Fitting an antibody Fv to a DUF5659 protein

One glutamine, set on a helix of a DUF5659 domain-containing protein from Bacillales, meets both chains of the antibody Fv designed against it. Around it, this target presents acidic side chains, hydrophobic ones and a neighboring strand.

Target sequence: MKEHDHFLIEKDQIDELLNDGFSIGGVSENLEGTFVRFQKEAETFTLHLESPDARKYFAFLLKQRAASASSESLS

Starting Fv: VH: EVKLVESGGGLVKLGGSLKLSCAASGFTFSDYPMSWVRQTPEKRLELVAAISSDGSYTYYPDTVKGLFTISRDNAKNTLYLQMSRLKSEDTALYYCTRLERGPSNTYAMDYWGQGTSVTVSS VL: DIVLTQSTSSLSASLGDRVTITCRASQDRPLLLSWYQQRPDGTVKLLIYYASNLASGVPSRFSGSGSGTDYSLTITNLEQEDIATYFCQQERLFFRFTFGGGTKLEIK

Predicted structure:
């Protein structure tokens, strides 16, 4: 499976969980990748992001959400 | 050698209940998620339920949610499917499957049992 | 929900032929399709996982390809043991599996 295909699939998984109303409950990283815990009510899922581009995409999303939260607080 | 043996099928009346079992051997059962897949008389395959390796997560399609319950006993290497309020469209051959983890958080059904037949009669 | 459509329900071919079985997804999403073989006796085997990988023990004459909405399973040098029904299957996330309607392959 091509690197780009891994990215597209992992990106789609992140987007689907966020669109379904899951929140990010935790993040850990090691040599095998980034592990993201998603939470919604009683459901908890851990995604394993192996694609470098998916990990970059996720990091971008965290920065964007943090920036939005700070902006709303100051308003 | 991986082996999955389903049992508990049979003839059941409309609205009735039935519990299926799947005996697993030849692998460390507690390391693998499992699922039930049924084949209708029209030969269509449908996922019925899936369960994570430790039993902490289950999935049901809307067609059976609230009616069927998947469970597992890792000490007995056995997967279960409790079915209730059975309808004619639940008539099918029910397969037990093992889920093998792949890349990008995906799974494939790498081993299937031979199935146990359920017939719902009016 | 992603619906998988195998437009050909039955297919006849000769021994030694090259056969292609198609599977169309209802949405243009990044999918990893698997292919299963169900023999006439009802036994089911995984053939192809994650679009193009051969499962253990599957002959190299089987191959999978495709992306977007169009996917296919190709069998070359068709043999008698290949009489079966072939199903495509996808999983989006967390066990949300759906199957195509199947394509029955017969040897004439």
């Amino acid at each position: 499976m091509k690197e780009h295909d891994h990215f597209l699939i992992e990106k789609d998984q992140i987007d689907e969980l966020l669109n379904d109303g899951f929140s990010i409950g935790g993040v850990s990283e090691n040599l095998e990748g980034t592990f993201v815990r998603f939470q919604k009510e009683a459901e908890t899922f851990t995604l394993h992001l192996e694609s470098p581009d998916a990990r970059k995409y996720f990091a971008f999303l965290l920065k964007q959400r943090a920036a939005s939260a700070s902006s709303e607080s100051l308003s | 050698e991986v082996k999955l043996v389903e049992s508990g099928g049979g003839l059941v009346k409309l609205g009735g209940s039935l519990k299926l079992s799947c005996a697993a051997s030849g692998f460390t059962f507690s390391d693998y998620p499992m699922s039930w897949v049924r084949q209708t008389p029209e030969k269509r395959l449908e996922l019925v339920a899936a369960i994570s390796s430790d039993g902490s997560y289950t999935y049901y399609p809307d067609t059976v949610k609230g009616l069927f319950t998947i469970s597992r006993d890792n000490a007995k290497n056995t997967l279960y499917l409790q079915m209730s309020r059975l309808k004619s469209e639940d008539t099918a051959l029910y397969y037990c499957t093992r889920l093998e983890r792949g890349p990008s958080n995906t799974y494939a059904m790498d081993y299937w049992g031979q199935g146990t037949s359920v017939t719902v009669s009016s | 929900d992603i619906v998988l459509t195998q437009s050909t329900s039955s297919l006849s071919a000769s021994l030694g032929d090259r056969v292609t079985i198609t599977c169309r997804a209802s949405q243009d999403r990044p999918l990893l399709l698997s292919w299963y073989q169900q023999r006439p006796d009802g036994t089911v085997k995984l053939l192809i996982y994650y679009a193009s990988n051969l499962a253990s023990g599957v002959p190299s004459r089987f191959s999978g390809s495709g992306s977007g909405t169009d996917y296919s399973l190709t069998i070359t040098n068709l043999e008698q043991e290949d009489i079966a029904t072939y199903f495509c299957q996808q999983e989006r996330l967390f066990f949300r599996f759906t199957f195509g309607g199947g394509t029955k392959l017969e040897i004439k």

Every structure and every effect on binding described here comes from computation, not experiment. Numbering runs sequentially along each chain. Binder residues are marked heavy or light, and all others are the target's.

At the start, heavy Ser104 and heavy Asn105 in CDR-H3 hydrogen bond to that glutamine, Gln13, while light Leu93 rests against it. Three light-chain arginines, at 29, 92 and 96, form salt bridges with Glu16. Each mutant is built on the running best, initially this design.

The light L32P mutant, in CDR-L1, is predicted to engage the target more strongly than the starting design does. Proline only grazes Met1 and Ile9, which leucine lay against, but light Tyr50 gains contact with Met1 and a hydrogen bond to His6. The smaller residue may let CDR-L2 settle closer. This change is carried forward.

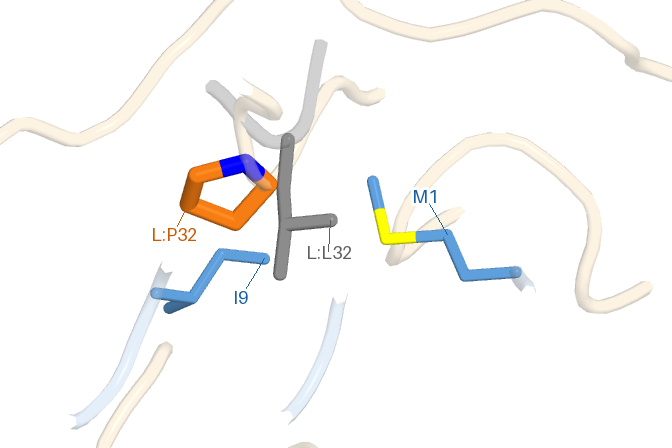
Light L32P near target Met1 and Ile9, with the old side chain gray, the new one orange and target residues blue. The close-ups each come from a single predicted structure, whose polar contacts are dashed; a bond that most other predictions lack is treated as absent in the text.

Heavy R101P with light F94A probably makes little difference to predicted binding. The arginine only brushed His48, and in CDR-L3 the alanine keeps Phe45 while losing Leu47. A new backbone hydrogen bond from light Arg92 to Gln13 may compensate. Ties and losses both leave the running best as it is.

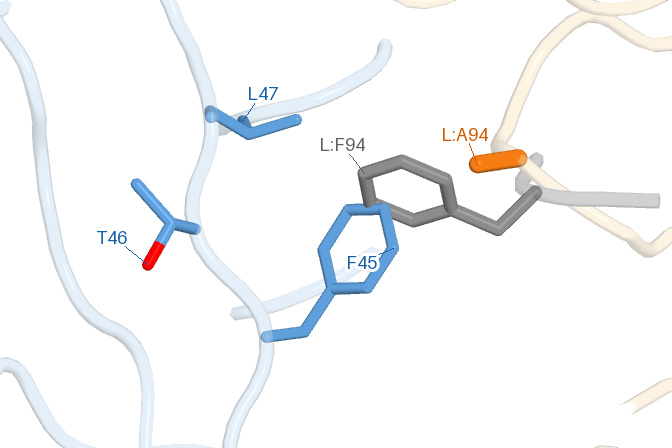
Light F94A near target Phe45, Thr46 and Leu47.

Should heavy R101M be made, recognition is expected to continue about unaltered. Methionine makes no lasting contact, so arginine's faint touch on His48 seems dispensable.

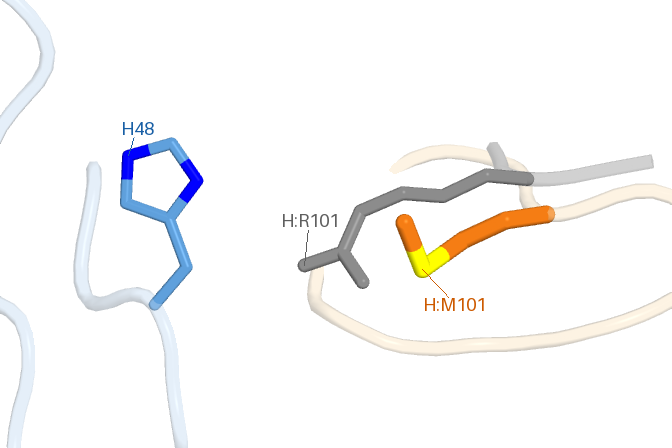
Heavy R101M near target His48.

If heavy S104N and N105F were made, modelled binding would be compromised. Heavy 104 loses its hydrogen bond to Glu10, and heavy 105 loses those to Gln13 and the His48 backbone. Phenylalanine finds Phe35 and Thr46, but that packing apparently cannot repay the combined polar losses.

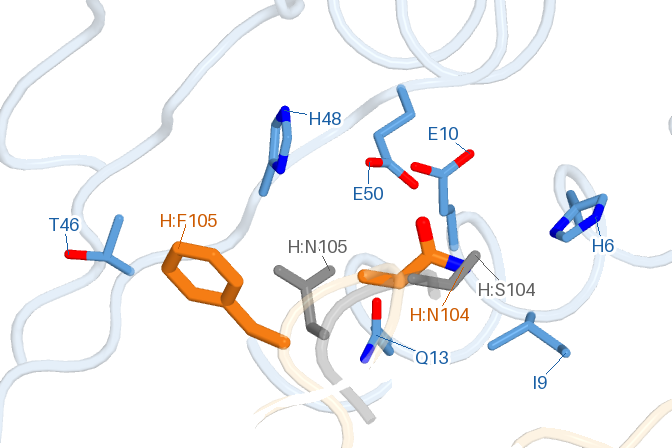
Heavy S104N and N105F near target Glu10, Gln13, Thr46 and His48.

The light A51G and A55Q mutant, in CDR-L2, is predicted to engage the target about as strongly as the running best does. Removing the methyl at light 51 loosens a contact with Met1, and light 55 has no steady partner either way.

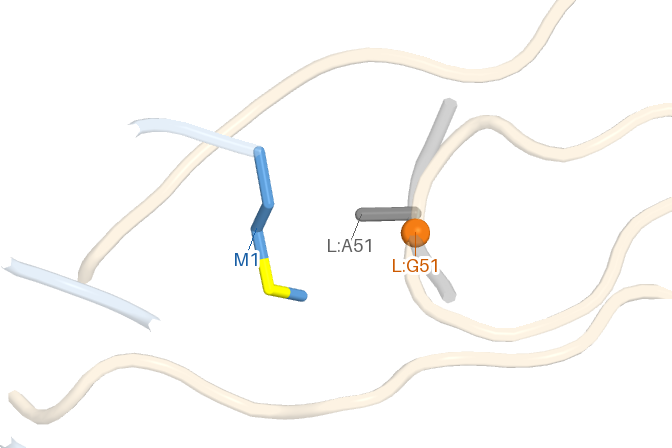
Light A51G near target Met1.

Heavy Y57F and S104G with light P30T greatly impair predicted binding. Heavy 57, in CDR-H2, still meets Phe45, but glycine lacks the hydroxyl that bonded to Glu10, and threonine keeps Ile9 while releasing Asp5 and Leu8. Gaining a glycine and losing a proline may also loosen both loops, though the blame cannot be divided.

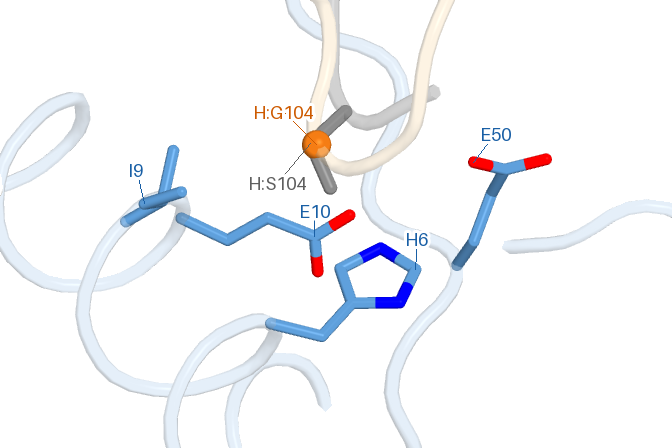
Heavy S104G near target His6, Ile9 and Glu10.

Should heavy Y57W be made, recognition is expected to stay much the same. The larger ring keeps Phe45 and reaches Glu43, a reminder that extra contact need not bring a benefit.

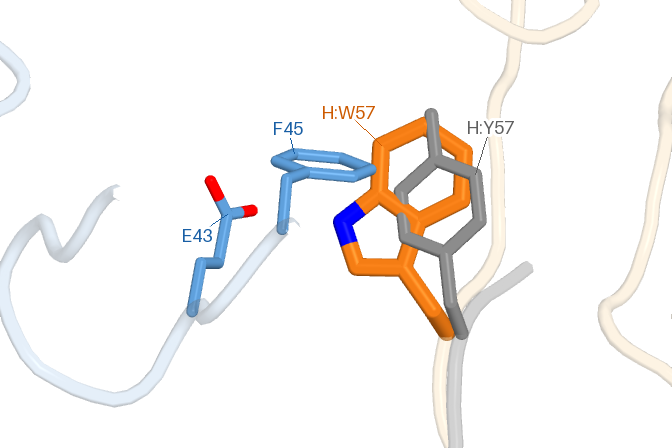
Heavy Y57W near target Glu43 and Phe45.

If heavy R101Q and P103E were made, computed binding would suffer. Glutamine gives up the faint His48 contact and glutamate gains a hydrogen bond to His6, so the contacts do not explain the decline. Making CDR-H3 more negative beside an acidic surface, or less rigid, might.

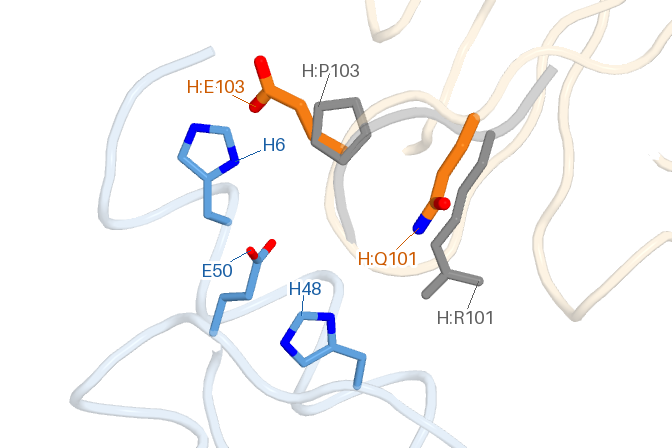
Heavy P103E and R101Q near target His6, His48 and Glu50.

The mutant combining heavy Y57F, heavy N105D and light Y50F is predicted to engage the target less strongly than the running best does. Heavy 57 slips off Phe45, aspartate keeps the His48 backbone bond but loses Gln13 and Leu47, and light 50, without its hydroxyl, no longer bonds to His6. Any of these could contribute.

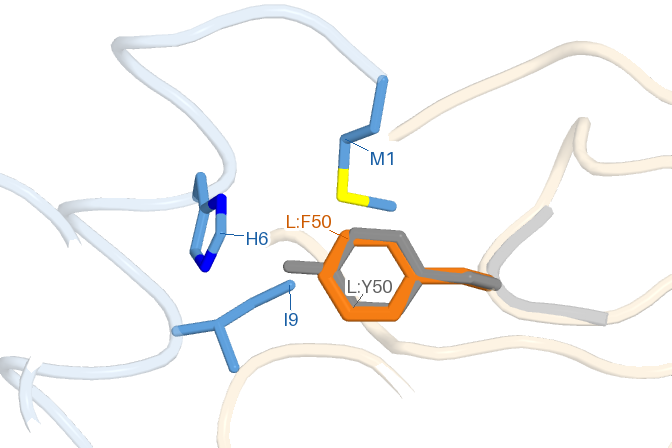
Light Y50F near target Met1, His6 and Ile9.

Heavy Y57D with light F94M probably makes no real difference to modelled binding. Aspartate leaves Phe45, while methionine holds it but lets go of Leu47. Neither of the binder's aromatic rings here appears essential.

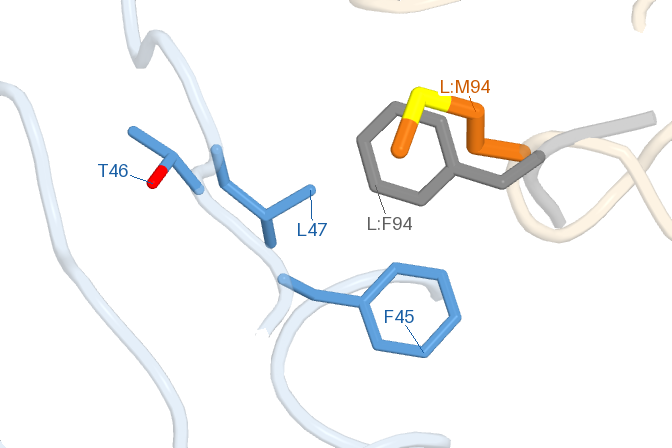
Light F94M near target Phe45, Thr46 and Leu47.

Should light P30I, S52R and R92Y be made, recognition is predicted to deteriorate. Isoleucine trades Leu8 for Met1, light 52 loses its hydrogen bond to the Met1 backbone, and uncharged tyrosine cannot keep the salt bridge to Glu16. The lost charge pair is a plausible cause, but is not tested alone.

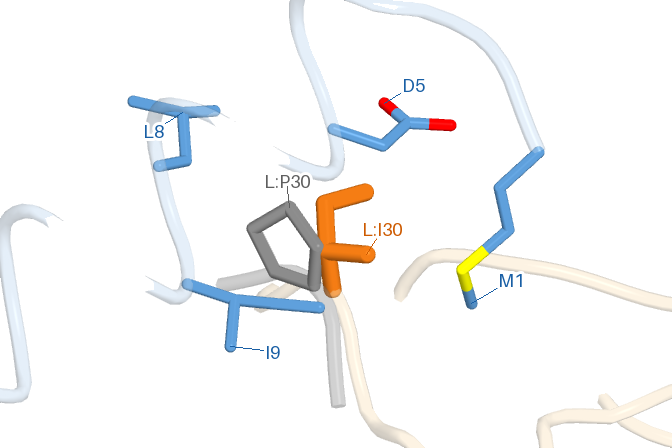
Light P30I near target Met1, Asp5, Leu8 and Ile9.

If heavy Y59H, heavy E100D and light A51L were made, predicted binding would improve. Neither heavy position has a steady target contact before or after, while light 51 moves from Met1 to Asp5. Light Pro32 now meets Ile9 and light Leu93 reaches Phe45 and Leu47, although heavy Tyr57 leaves Phe45 and light Tyr50 loses its His6 bond. Better hydrophobic packing may explain the gain, with no single change earning the credit. All three join the running best.

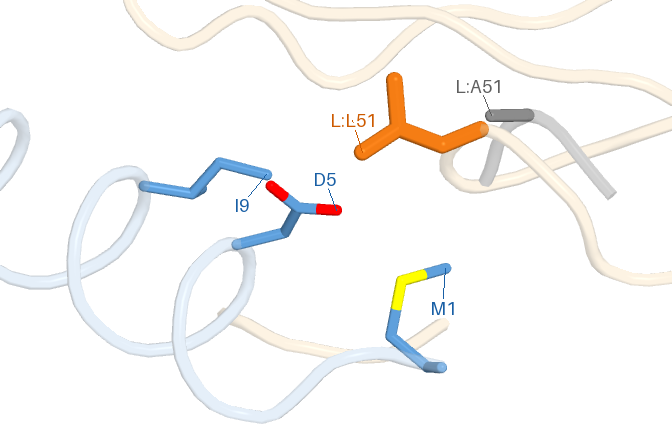
Light A51L near target Met1, Asp5 and Ile9.

The light Y50M and N53Y mutant is predicted to engage the target more strongly than this new running best does. Methionine retains His6 and Ile9 while releasing Met1. At light 53, where asparagine scarcely reached Met1, tyrosine lies against Lys2 and hydrogen bonds to His6, which heavy Pro103 now also contacts. Together the changes seem to enclose the start of the helix better, and both are kept.

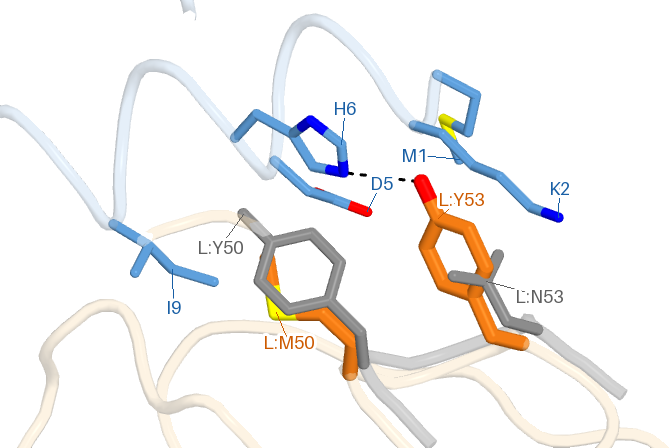
Light Y50M and N53Y near target Lys2, His6 and Ile9.

Heavy N105T with light P30V and L93A severely impairs computed binding. Threonine keeps the His48 backbone bond but now holds Gln13 through a backbone bond, valine exchanges Asp12 for Asp5, and alanine falls short of Leu17, Phe45 and Leu47. The whole binder shifts, and CDR-L2 loses contacts with Lys2, Asp5 and His6, so the damage probably extends beyond the changed positions.

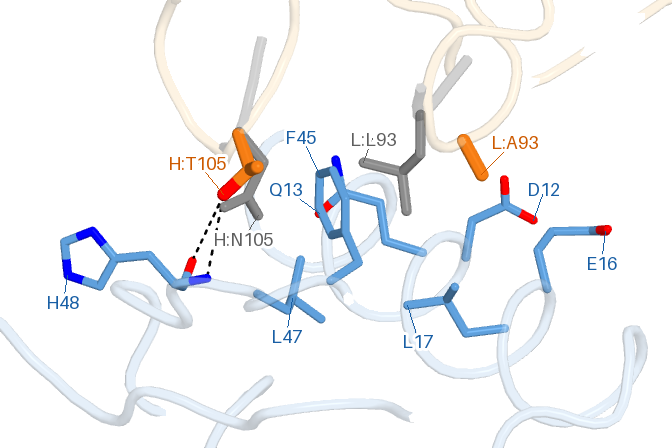
Heavy N105T and light L93A near target Gln13, Leu17, Phe45, Leu47 and His48.

Should heavy N105Y be made, recognition is expected to deteriorate sharply. Tyrosine lies against Phe45 and Leu47 but forfeits the hydrogen bonds to Gln13 and the His48 backbone. Because this change stands alone, it is the clearest sign that the site suits a small amide, which can both donate and accept hydrogen bonds.

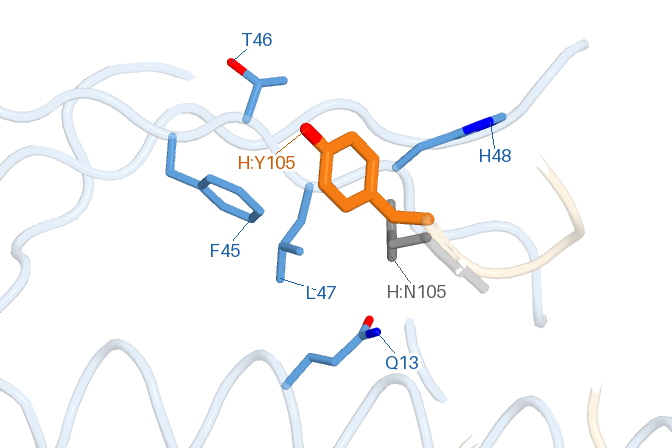
Heavy N105Y near target Gln13, Phe45, Leu47 and His48.

If heavy N105H and light R96K were made, modelled binding would be weakened. Histidine preserves the bond to the His48 backbone but not to Gln13. Lysine, though still positive, loses the Glu16 salt bridge, perhaps for want of arginine's reach.

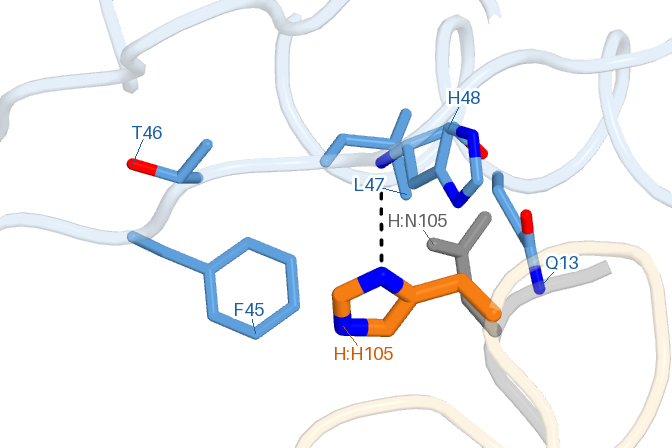
Heavy N105H near target Gln13, Phe45, Leu47 and His48.

The light P32I, L51N and Y53R mutant is predicted to engage the target far less strongly than the running best does. Isoleucine keeps Ile9, but asparagine moves from Asp5 to Met1, and arginine loses Lys2 and the His6 bond. Light Met50 also leaves His6 and Ile9, and light Arg29 parts from Glu16. Repulsion from Lys2 may contribute to this disruption.

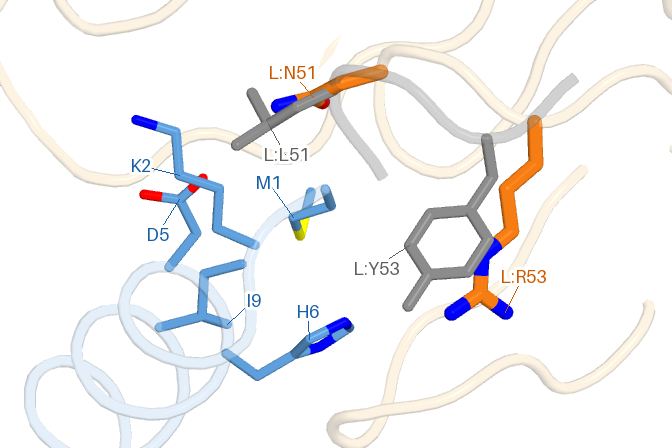
Light Y53R and L51N near target Met1, Lys2, Asp5 and His6.

Light Y53D probably leaves predicted binding about where it is. A salt bridge to Lys2 replaces tyrosine's packing and His6 bond, apparently an even trade, so tyrosine stays.

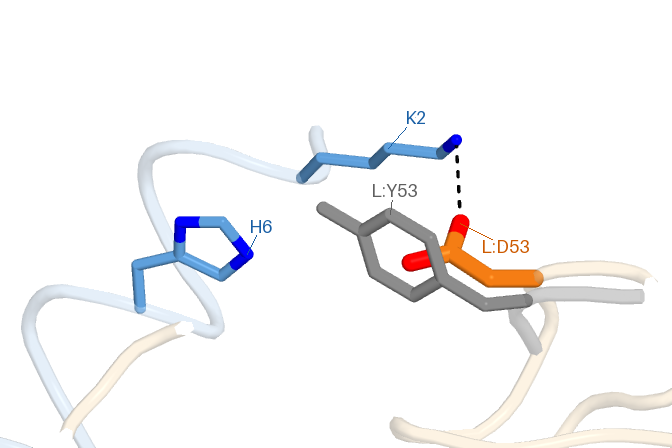
Light Y53D near target Lys2 and His6.

The overall best carries heavy Y59H and E100D with light L32P, Y50M, A51L and N53Y. It is predicted to bind far better than the starting design, and its interface is modelled with confidence.

Final Fv: VH: EVKLVESGGGLVKLGGSLKLSCAASGFTFSDYPMSWVRQTPEKRLELVAAISSDGSYTHYPDTVKGLFTISRDNAKNTLYLQMSRLKSEDTALYYCTRLDRGPSNTYAMDYWGQGTSVTVSS VL: DIVLTQSTSSLSASLGDRVTITCRASQDRPLPLSWYQQRPDGTVKLLIYMLSYLASGVPSRFSGSGSGTDYSLTITNLEQEDIATYFCQQERLFFRFTFGGGTKLEIK

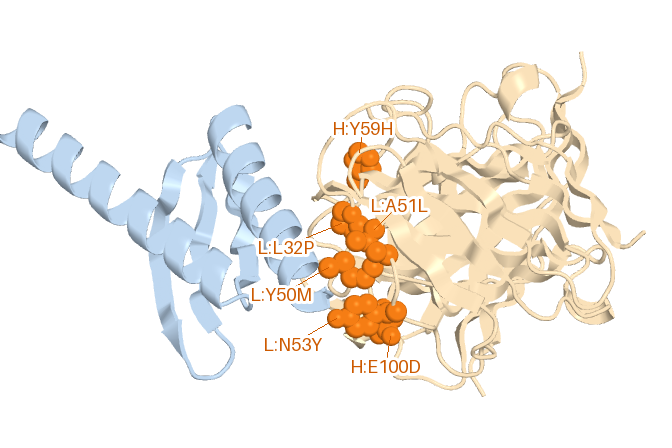
The final complex, with the target pale blue, the binder pale orange and side chains that differ from the start as orange spheres.

Against this target, the predictions favor small polar side chains in CDR-H3: above all heavy Asn105 for Gln13 and the His48 backbone, and probably heavy Ser104 for Glu10. They also favor light Leu93 spanning Leu17, Phe45 and Leu47, compact prolines at light 30 and 32 against Ile9, and arginines at light 29, 92 and 96 facing Glu16, though much of this rests on combined changes, and light 29 is never varied. Near the start of the helix, they prefer hydrophobic light Met50 and Leu51 together with tyrosine or aspartate at light 53. Heavy 57, heavy 101 and light 94 tolerate variety. The predictions argue against aromatic rings at heavy 105 and, more tentatively, against added negative charge in CDR-H3, a shortened light 93, a positive charge beside Lys2 and any loss of the salt bridges to Glu16.